# A nanobody against a transposase N-terminal region

We began with a 119-residue nanobody, modelled with its CDR3 loop lying along a strand of its target, the ISAon1 family transposase N-terminal region protein from Tenacibaculum finnmarkense.

The target: MNTALAKYFLPEGILDYFDIISDKIENDQVHFYLEERNMLPKEYESEIAESKGFLPEITVEDFPLRGKCVLLHIKRRRWTLLSS

The starting nanobody: EVKLVESGGGLVQPGGSLRLSCAASGFTQPIHDDGWYRQTPGKQRDLVADIDSDGGTKYGDSVKGRFTISRDNTKNTVYLQMNSLKPEDTAVYYCAREIIVGFSGIQYWGQGTQVTVSS

The predicted pose of the binder on its target:
């Protein structure tokens, strides 16, 4: 995937937090598959945390691309804080 | 400092009832999912009951019809009413809360409370 071009098709700033895993056009719809980067949120950078994979995938509709519906399939990360 | 504190566990005879409470403090997020999980030695934590931010509930198959999860937002407390208890319900019960920070899910756990169902 050409990341420089992808920013024109995706919500501004999203690639600061997500990687594009794949994309496809199917049934006249454009699909982007995004995974959150494996980085603890900045608010918790001083915490000790355990990665627990991903939250359930969500699908978000974005602005149409050349008349086609754009669907973002988003996998957000889950963390458990290791409390004292 | 955020924390979850469970209470209400103990020893009870089969057929009895217990009510567990989970007091949440230090959380500022208005949207959260809460749940009760239980664990026996050597096994993973199993979902007992879950209540989402909209008040929707889900229950583990073995507890449906006997257990009820509820939440009092004014007291920031989550409850588990356990009726018709069986020896199989013996476990450590954990309260959990999940919030979204930025894009990520952040999951918090209480220390657990022991429930023992024995004659």
């Amino acid at each position: 995937m050409n990341t420089a071009l992808a920013k024109y098709f995706l919500p501004e700033g999203i690639l600061d937090y997500f990687d594009i895993i794949s994309d496809k056009i199917e049934n006249d719809q454009v699909h982007f598959y995004l995974e959150e980067r494996n980085m603890l949120p900045k608010e918790y950078e001083s915490e000790i945390a355990e990665s627990k994979g991903f939250l359930p995938e969500i699908t978000v509709e974005d602005f149409p691309l050349r008349g086609k519906c754009v669907l973002l399939h988003i996998k957000r990360r889950r963390w458990t804080l290791l409390s004292s | 400092e955020v924390k979850l504190v469970e209470s209400g566990g103990g020893l009870v005879q089969p057929g009895g009832s217990l009510r567990l409470s989970c007091a949440a403090s230090g959380f500022t997020q208005p949207i959260h999912d809460d749940g009760w999980y239980r664990q026996t030695p050597g096994k993973q934590r199993d979902l007992v009951a879950d209540i989402d931010s909209d008040g929707g509930t889900k229950y583990g198959d073995s507890v449906k019809g006997r257990f009820t999860i509820s939440r009092d937002n004014t007291k920031n407390t989550v409850y588990l009413q356990m009726n018709s208890l069986k020896p199989e319900d013996t476990a450590v019960y954990y309260c959990a809360r999940e919030i979204i920070v930025g894009f990520s899910g952040i999951q918090y756990w209480g220390q657990g409370t022991q429930v023992t169902v024995s004659s």

Every structure here, and the effect of every replacement, came from computation rather than measurement. Numbering is sequential along each chain and follows no antibody scheme.

The binder's G105 paired backbone to backbone with target R77 and W79, and its Q107 did so with W79 while also hydrogen bonding to T80. Binder E98 formed a salt bridge with target R78, and binder F103 rested against target Y17 and F18. The binder's V101, S104, I106 and Y108 gathered around the target loop running from P41 to Y44. Each step made one replacement in the template, meaning the best design up to that point.

## The target strand around R78

The binder carrying E98V was predicted to fall far short of the template in binding. Glutamate had paired with the target's R78, whereas the valine variant could not be placed with confidence. Valine is short and uncharged, so losing that pairing was a plausible cause.

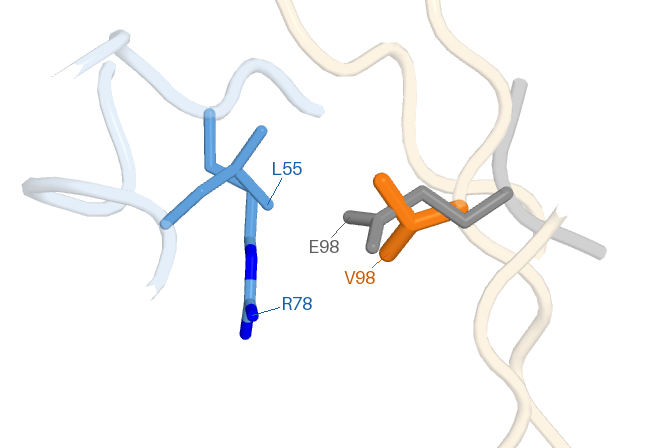
E98V beside target L55 and R78, with the old side chain in gray, the new one in orange and target residues in blue. Throughout, dashed lines are the polar contacts of just the one model drawn; the text follows the consensus of the predictions, so the two can differ.

Relative to the template, G105L made the computed interaction much weaker. Glycine had joined backbones with target R77 and W79, and with leucine no reliable binding mode emerged. Such a close approach between chains may leave little room for a side chain.

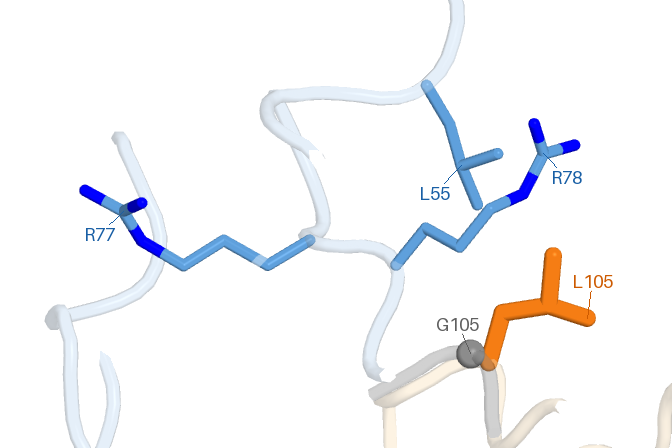
G105L with target L55, R77 and R78.

G105D was also unfavorable in the prediction, though less severely. Aspartate offered a negative charge near the target's arginines, yet the backbone pairing again gave way to an uncertain placement. Together, these steps suggested that glycine's small size or backbone freedom mattered here.

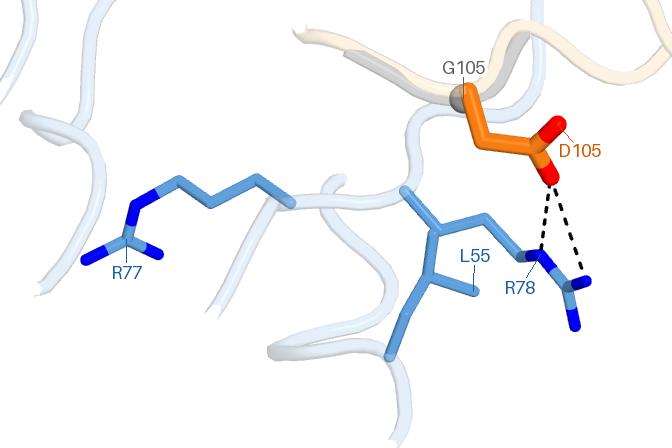
G105D with target L55, R77 and R78.

## The target's Y17, F18 and E36, and back to R78

The modelled grip of the F103L variant loosened sharply. Phenylalanine had lain against target Y17 and F18, and the leucine variant had no dependable pose. Leucine is hydrophobic too, so this aromatic patch probably called for the broad face of a ring.

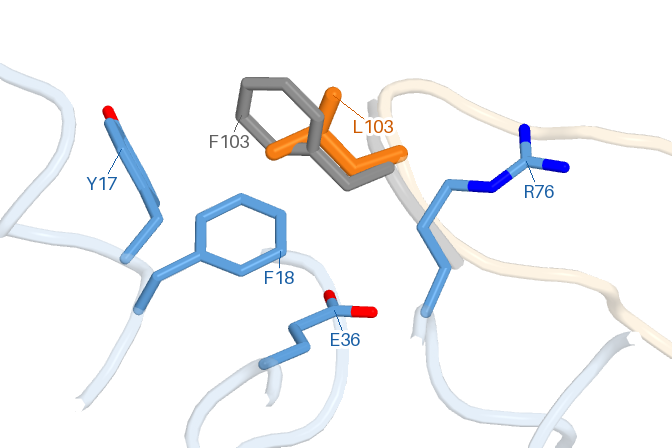
F103L among target Y17, F18, E36 and R76.

In predicted binding, the S104V variant was badly impaired. Serine had hydrogen bonded to target E36 while touching P41, and with valine the complex became uncertain. Valine lacks the hydroxyl and adds a branch, and either difference could have been responsible.

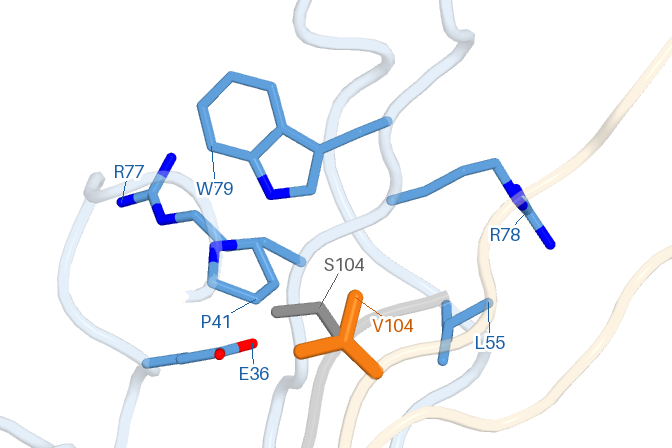
S104V laid onto the earlier design's pose, with target residues including E36 and P41.

The model said E98Y greatly weakened the interface. The template had its salt bridge to target R78, while the variant gave no trustworthy contacts to inspect. Tyrosine's neutral hydroxyl was apparently no substitute for a carboxylate, and the starting design remained the template.

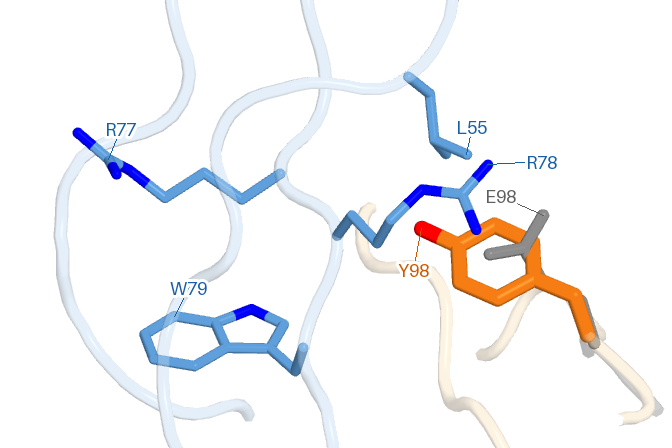
E98Y with target L55, R77, R78 and W79.

## The target's L81 and L55

The binder carrying Y108Q outperformed the template in predicted binding and took its place. Tyrosine had hydrogen bonded to target Y44 and leaned on L81, and glutamine kept only the L81 contact. Elsewhere, binder F103 gained packing against target R76. A slimmer residue may have let CDR3 settle differently, although the local contacts alone did not explain the gain.

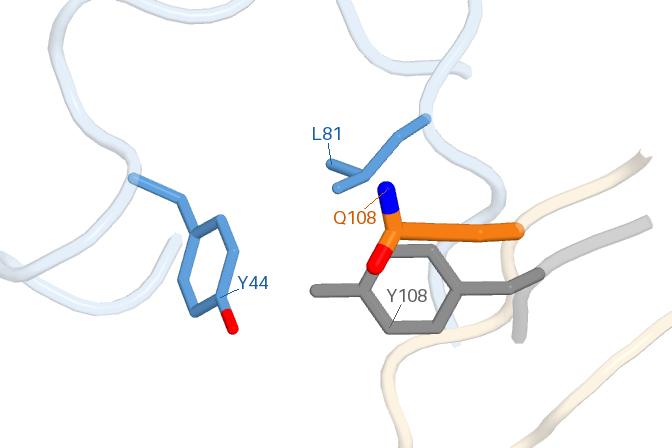
Y108Q beside target Y44 and L81.

Relative to this new template, E98F made the modelled interaction weaker. The ring found target L55 but gave up the salt bridge to R78, and binder Q107 switched its hydrogen bond from target T80 to R78. The new packing seemingly did not repay the lost charge pair.

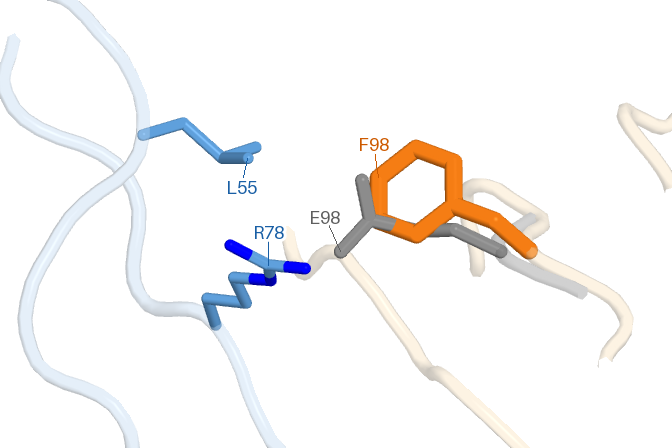
E98F beside target L55 and R78.

H32L, in CDR1, was computed to be favorable and was carried forward with Y108Q. Histidine had made no consistent contact, whereas leucine settled against target L55, a natural pairing of nonpolar side chains. The binder's framework residue W109 also gained a hydrogen bond to target T80, so the benefit may have extended beyond the replaced residue.

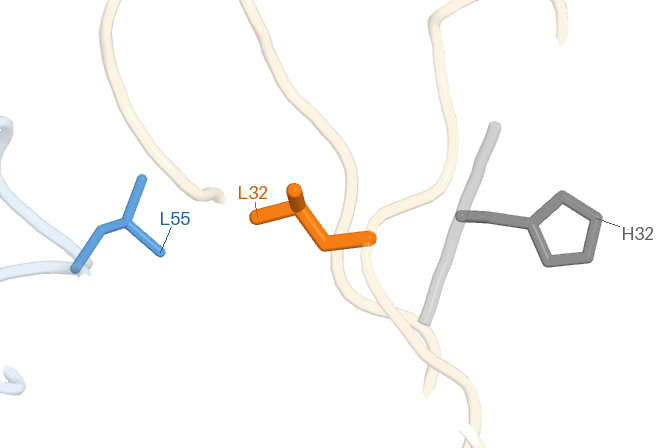
H32L beside target L55, with the old binder laid onto the new pose.

## Along the CDR3 contact surface

With I106K, the predicted grip on the target loosened drastically. Isoleucine had nestled among target P41, Y44, W79 and L81, and the lysine variant could not be docked reliably. Putting a charge in that largely nonpolar hollow was the likely difficulty.

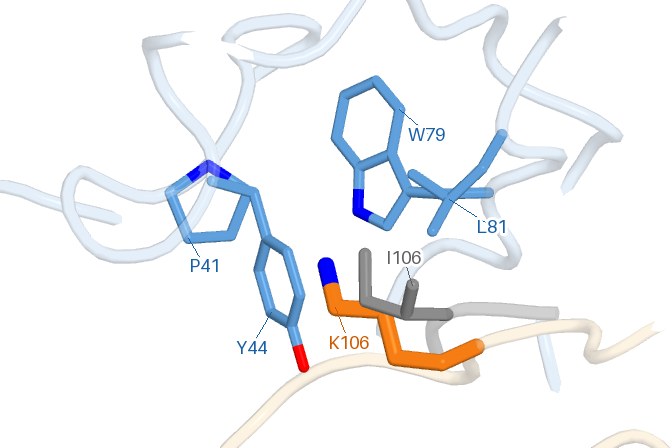
I106K among target P41, Y44, W79 and L81.

Binding-wise, the E98D variant was predicted to be impaired. Aspartate kept the salt bridge to target R78, so no lost contact accounted for the result. Being one carbon shorter, it may have reached the arginine with poorer geometry. Taken with the neutral replacements, this suggested that both charge and length mattered.

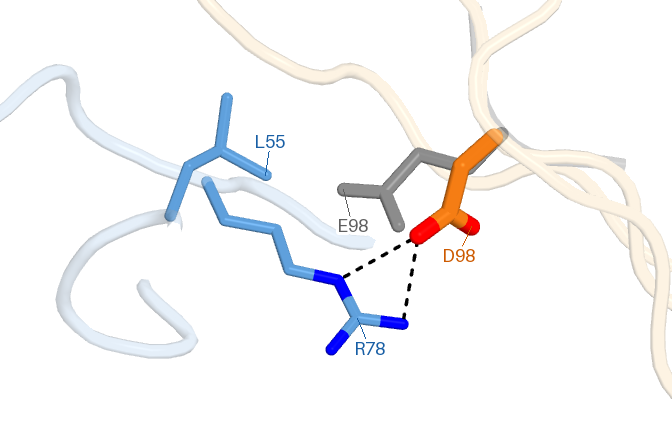
E98D beside target L55 and R78.

According to the model, F103Y left the interface about as strong as before. Tyrosine lay against target Y17 and F18 just as phenylalanine had, which fitted a preference for an aromatic ring. The hydroxyl brought no evident advantage, and the template kept F103.

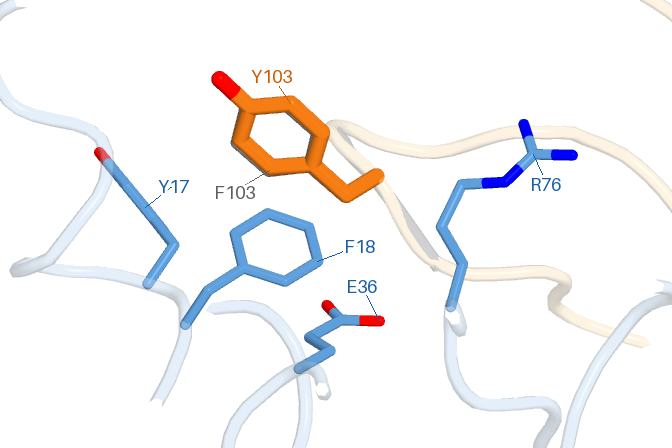
F103Y among target Y17, F18, E36 and R76.

The binder carrying I106L roughly matched the template in computed binding. Leucine held on to target Y44 and L81 but let go of P41 and W79, and binder V101 lost touch with target E43. An aliphatic residue of the same size apparently sufficed despite those losses, and I106 stayed.

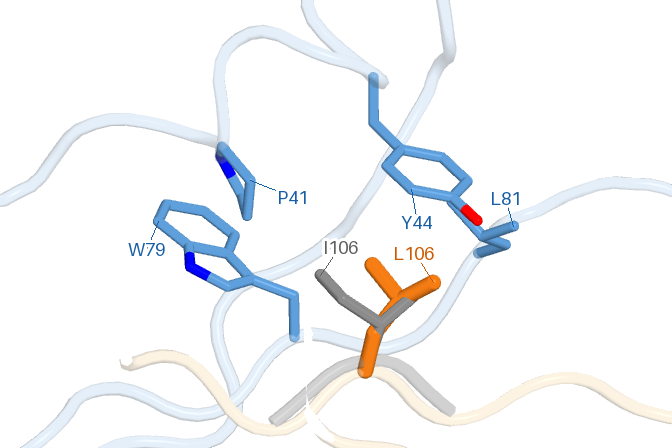
I106L among target P41, Y44, W79 and L81.

Compared with the template, I106F made the predicted interaction far weaker. The ring touched all of isoleucine's partners and added target L40. However, binder Q107 lost its packing on target T80 and its backbone hydrogen bond with L81, and binder Q108 also came away from L81. The extra bulk may have pried the neighboring stretch of CDR3 off the strand.

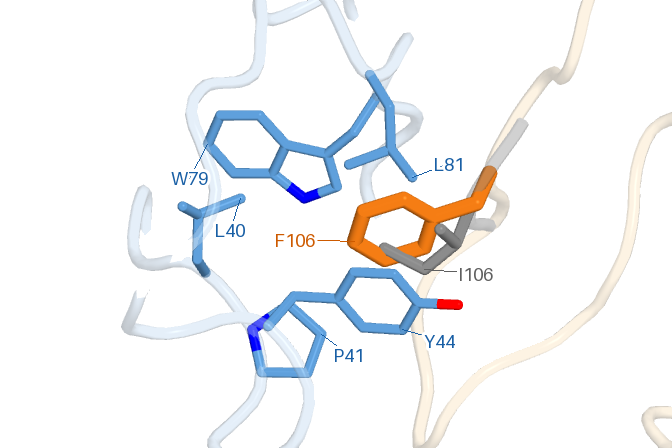
I106F among target L40, P41, Y44, W79 and L81.

## The target loops at L55 and E43

L32Y came out as unfavorable in the model, so leucine stayed. Where leucine had met target L55, tyrosine made no lasting contact. The packing of binder Q107 on target T80 and the hydrogen bond from binder W109 to T80 disappeared as well. Like the original histidine, this more polar ring seemed less suited to L55.

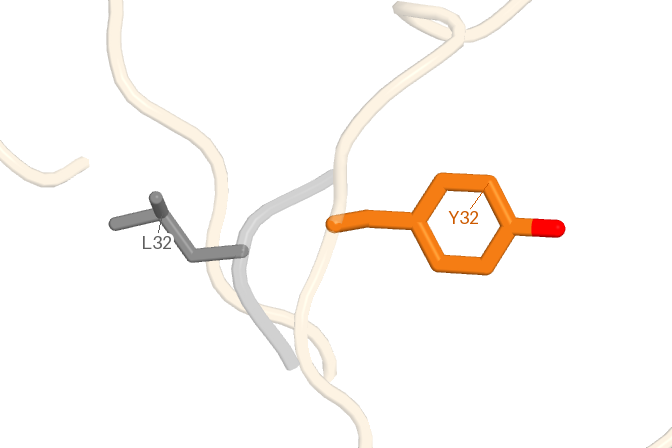
L32Y, with the old binder laid onto the new pose and no target residue close enough to draw.

The modelled grip of the G102R variant tightened, and the replacement was kept. Glycine had made no regular contact, while arginine lay against target Y17 and formed a salt bridge with E43. Its length and positive tip probably helped by engaging the target's helix and this acidic loop residue together.

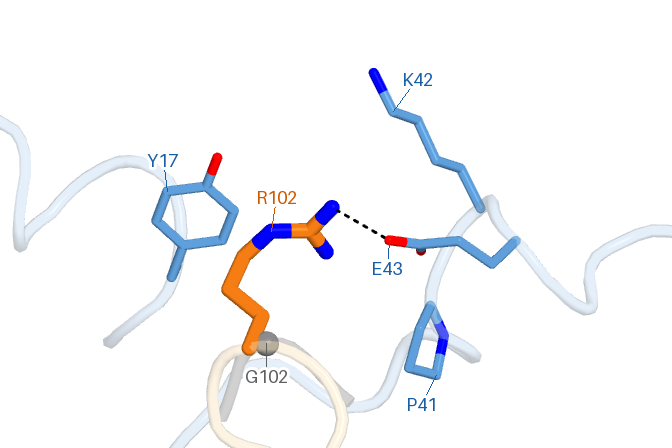
G102R with target Y17, P41, K42 and E43.

## The whole interface

The best design combined H32L, G102R and Y108Q. Its predicted binding was far better than that of the starting nanobody, and its interface was modelled with confidence.

Its sequence: EVKLVESGGGLVQPGGSLRLSCAASGFTQPILDDGWYRQTPGKQRDLVADIDSDGGTKYGDSVKGRFTISRDNTKNTVYLQMNSLKPEDTAVYYCAREIIVRFSGIQQWGQGTQVTVSS

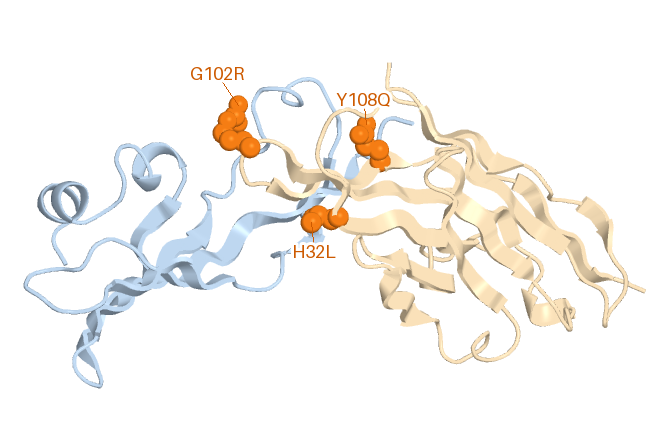
The whole final complex, with the target in pale blue, the binder in pale orange and the side chains changed by H32L, G102R and Y108Q as orange spheres.

So what did this target want from a binder? The predictions favored a CDR3 backbone paired with the target strand from R77 to L81, through binder G105 and Q107. Around that pairing, they favored glutamate at binder position 98 for target R78, an aromatic ring at 103 for target Y17 and F18, serine at 104 for target E36, and isoleucine or leucine at 106 for the hollow by target Y44 and L81. They also rewarded leucine at binder position 32 against target L55, arginine at 102 reaching target Y17 and E43, and glutamine over tyrosine at 108.

On the binder's side, the same predictions argued against neutralizing or shortening E98, removing the ring at 103, trading S104 for valine, adding a side chain at 105, placing a charge or a bulky ring at 106, and using a polar ring at 32.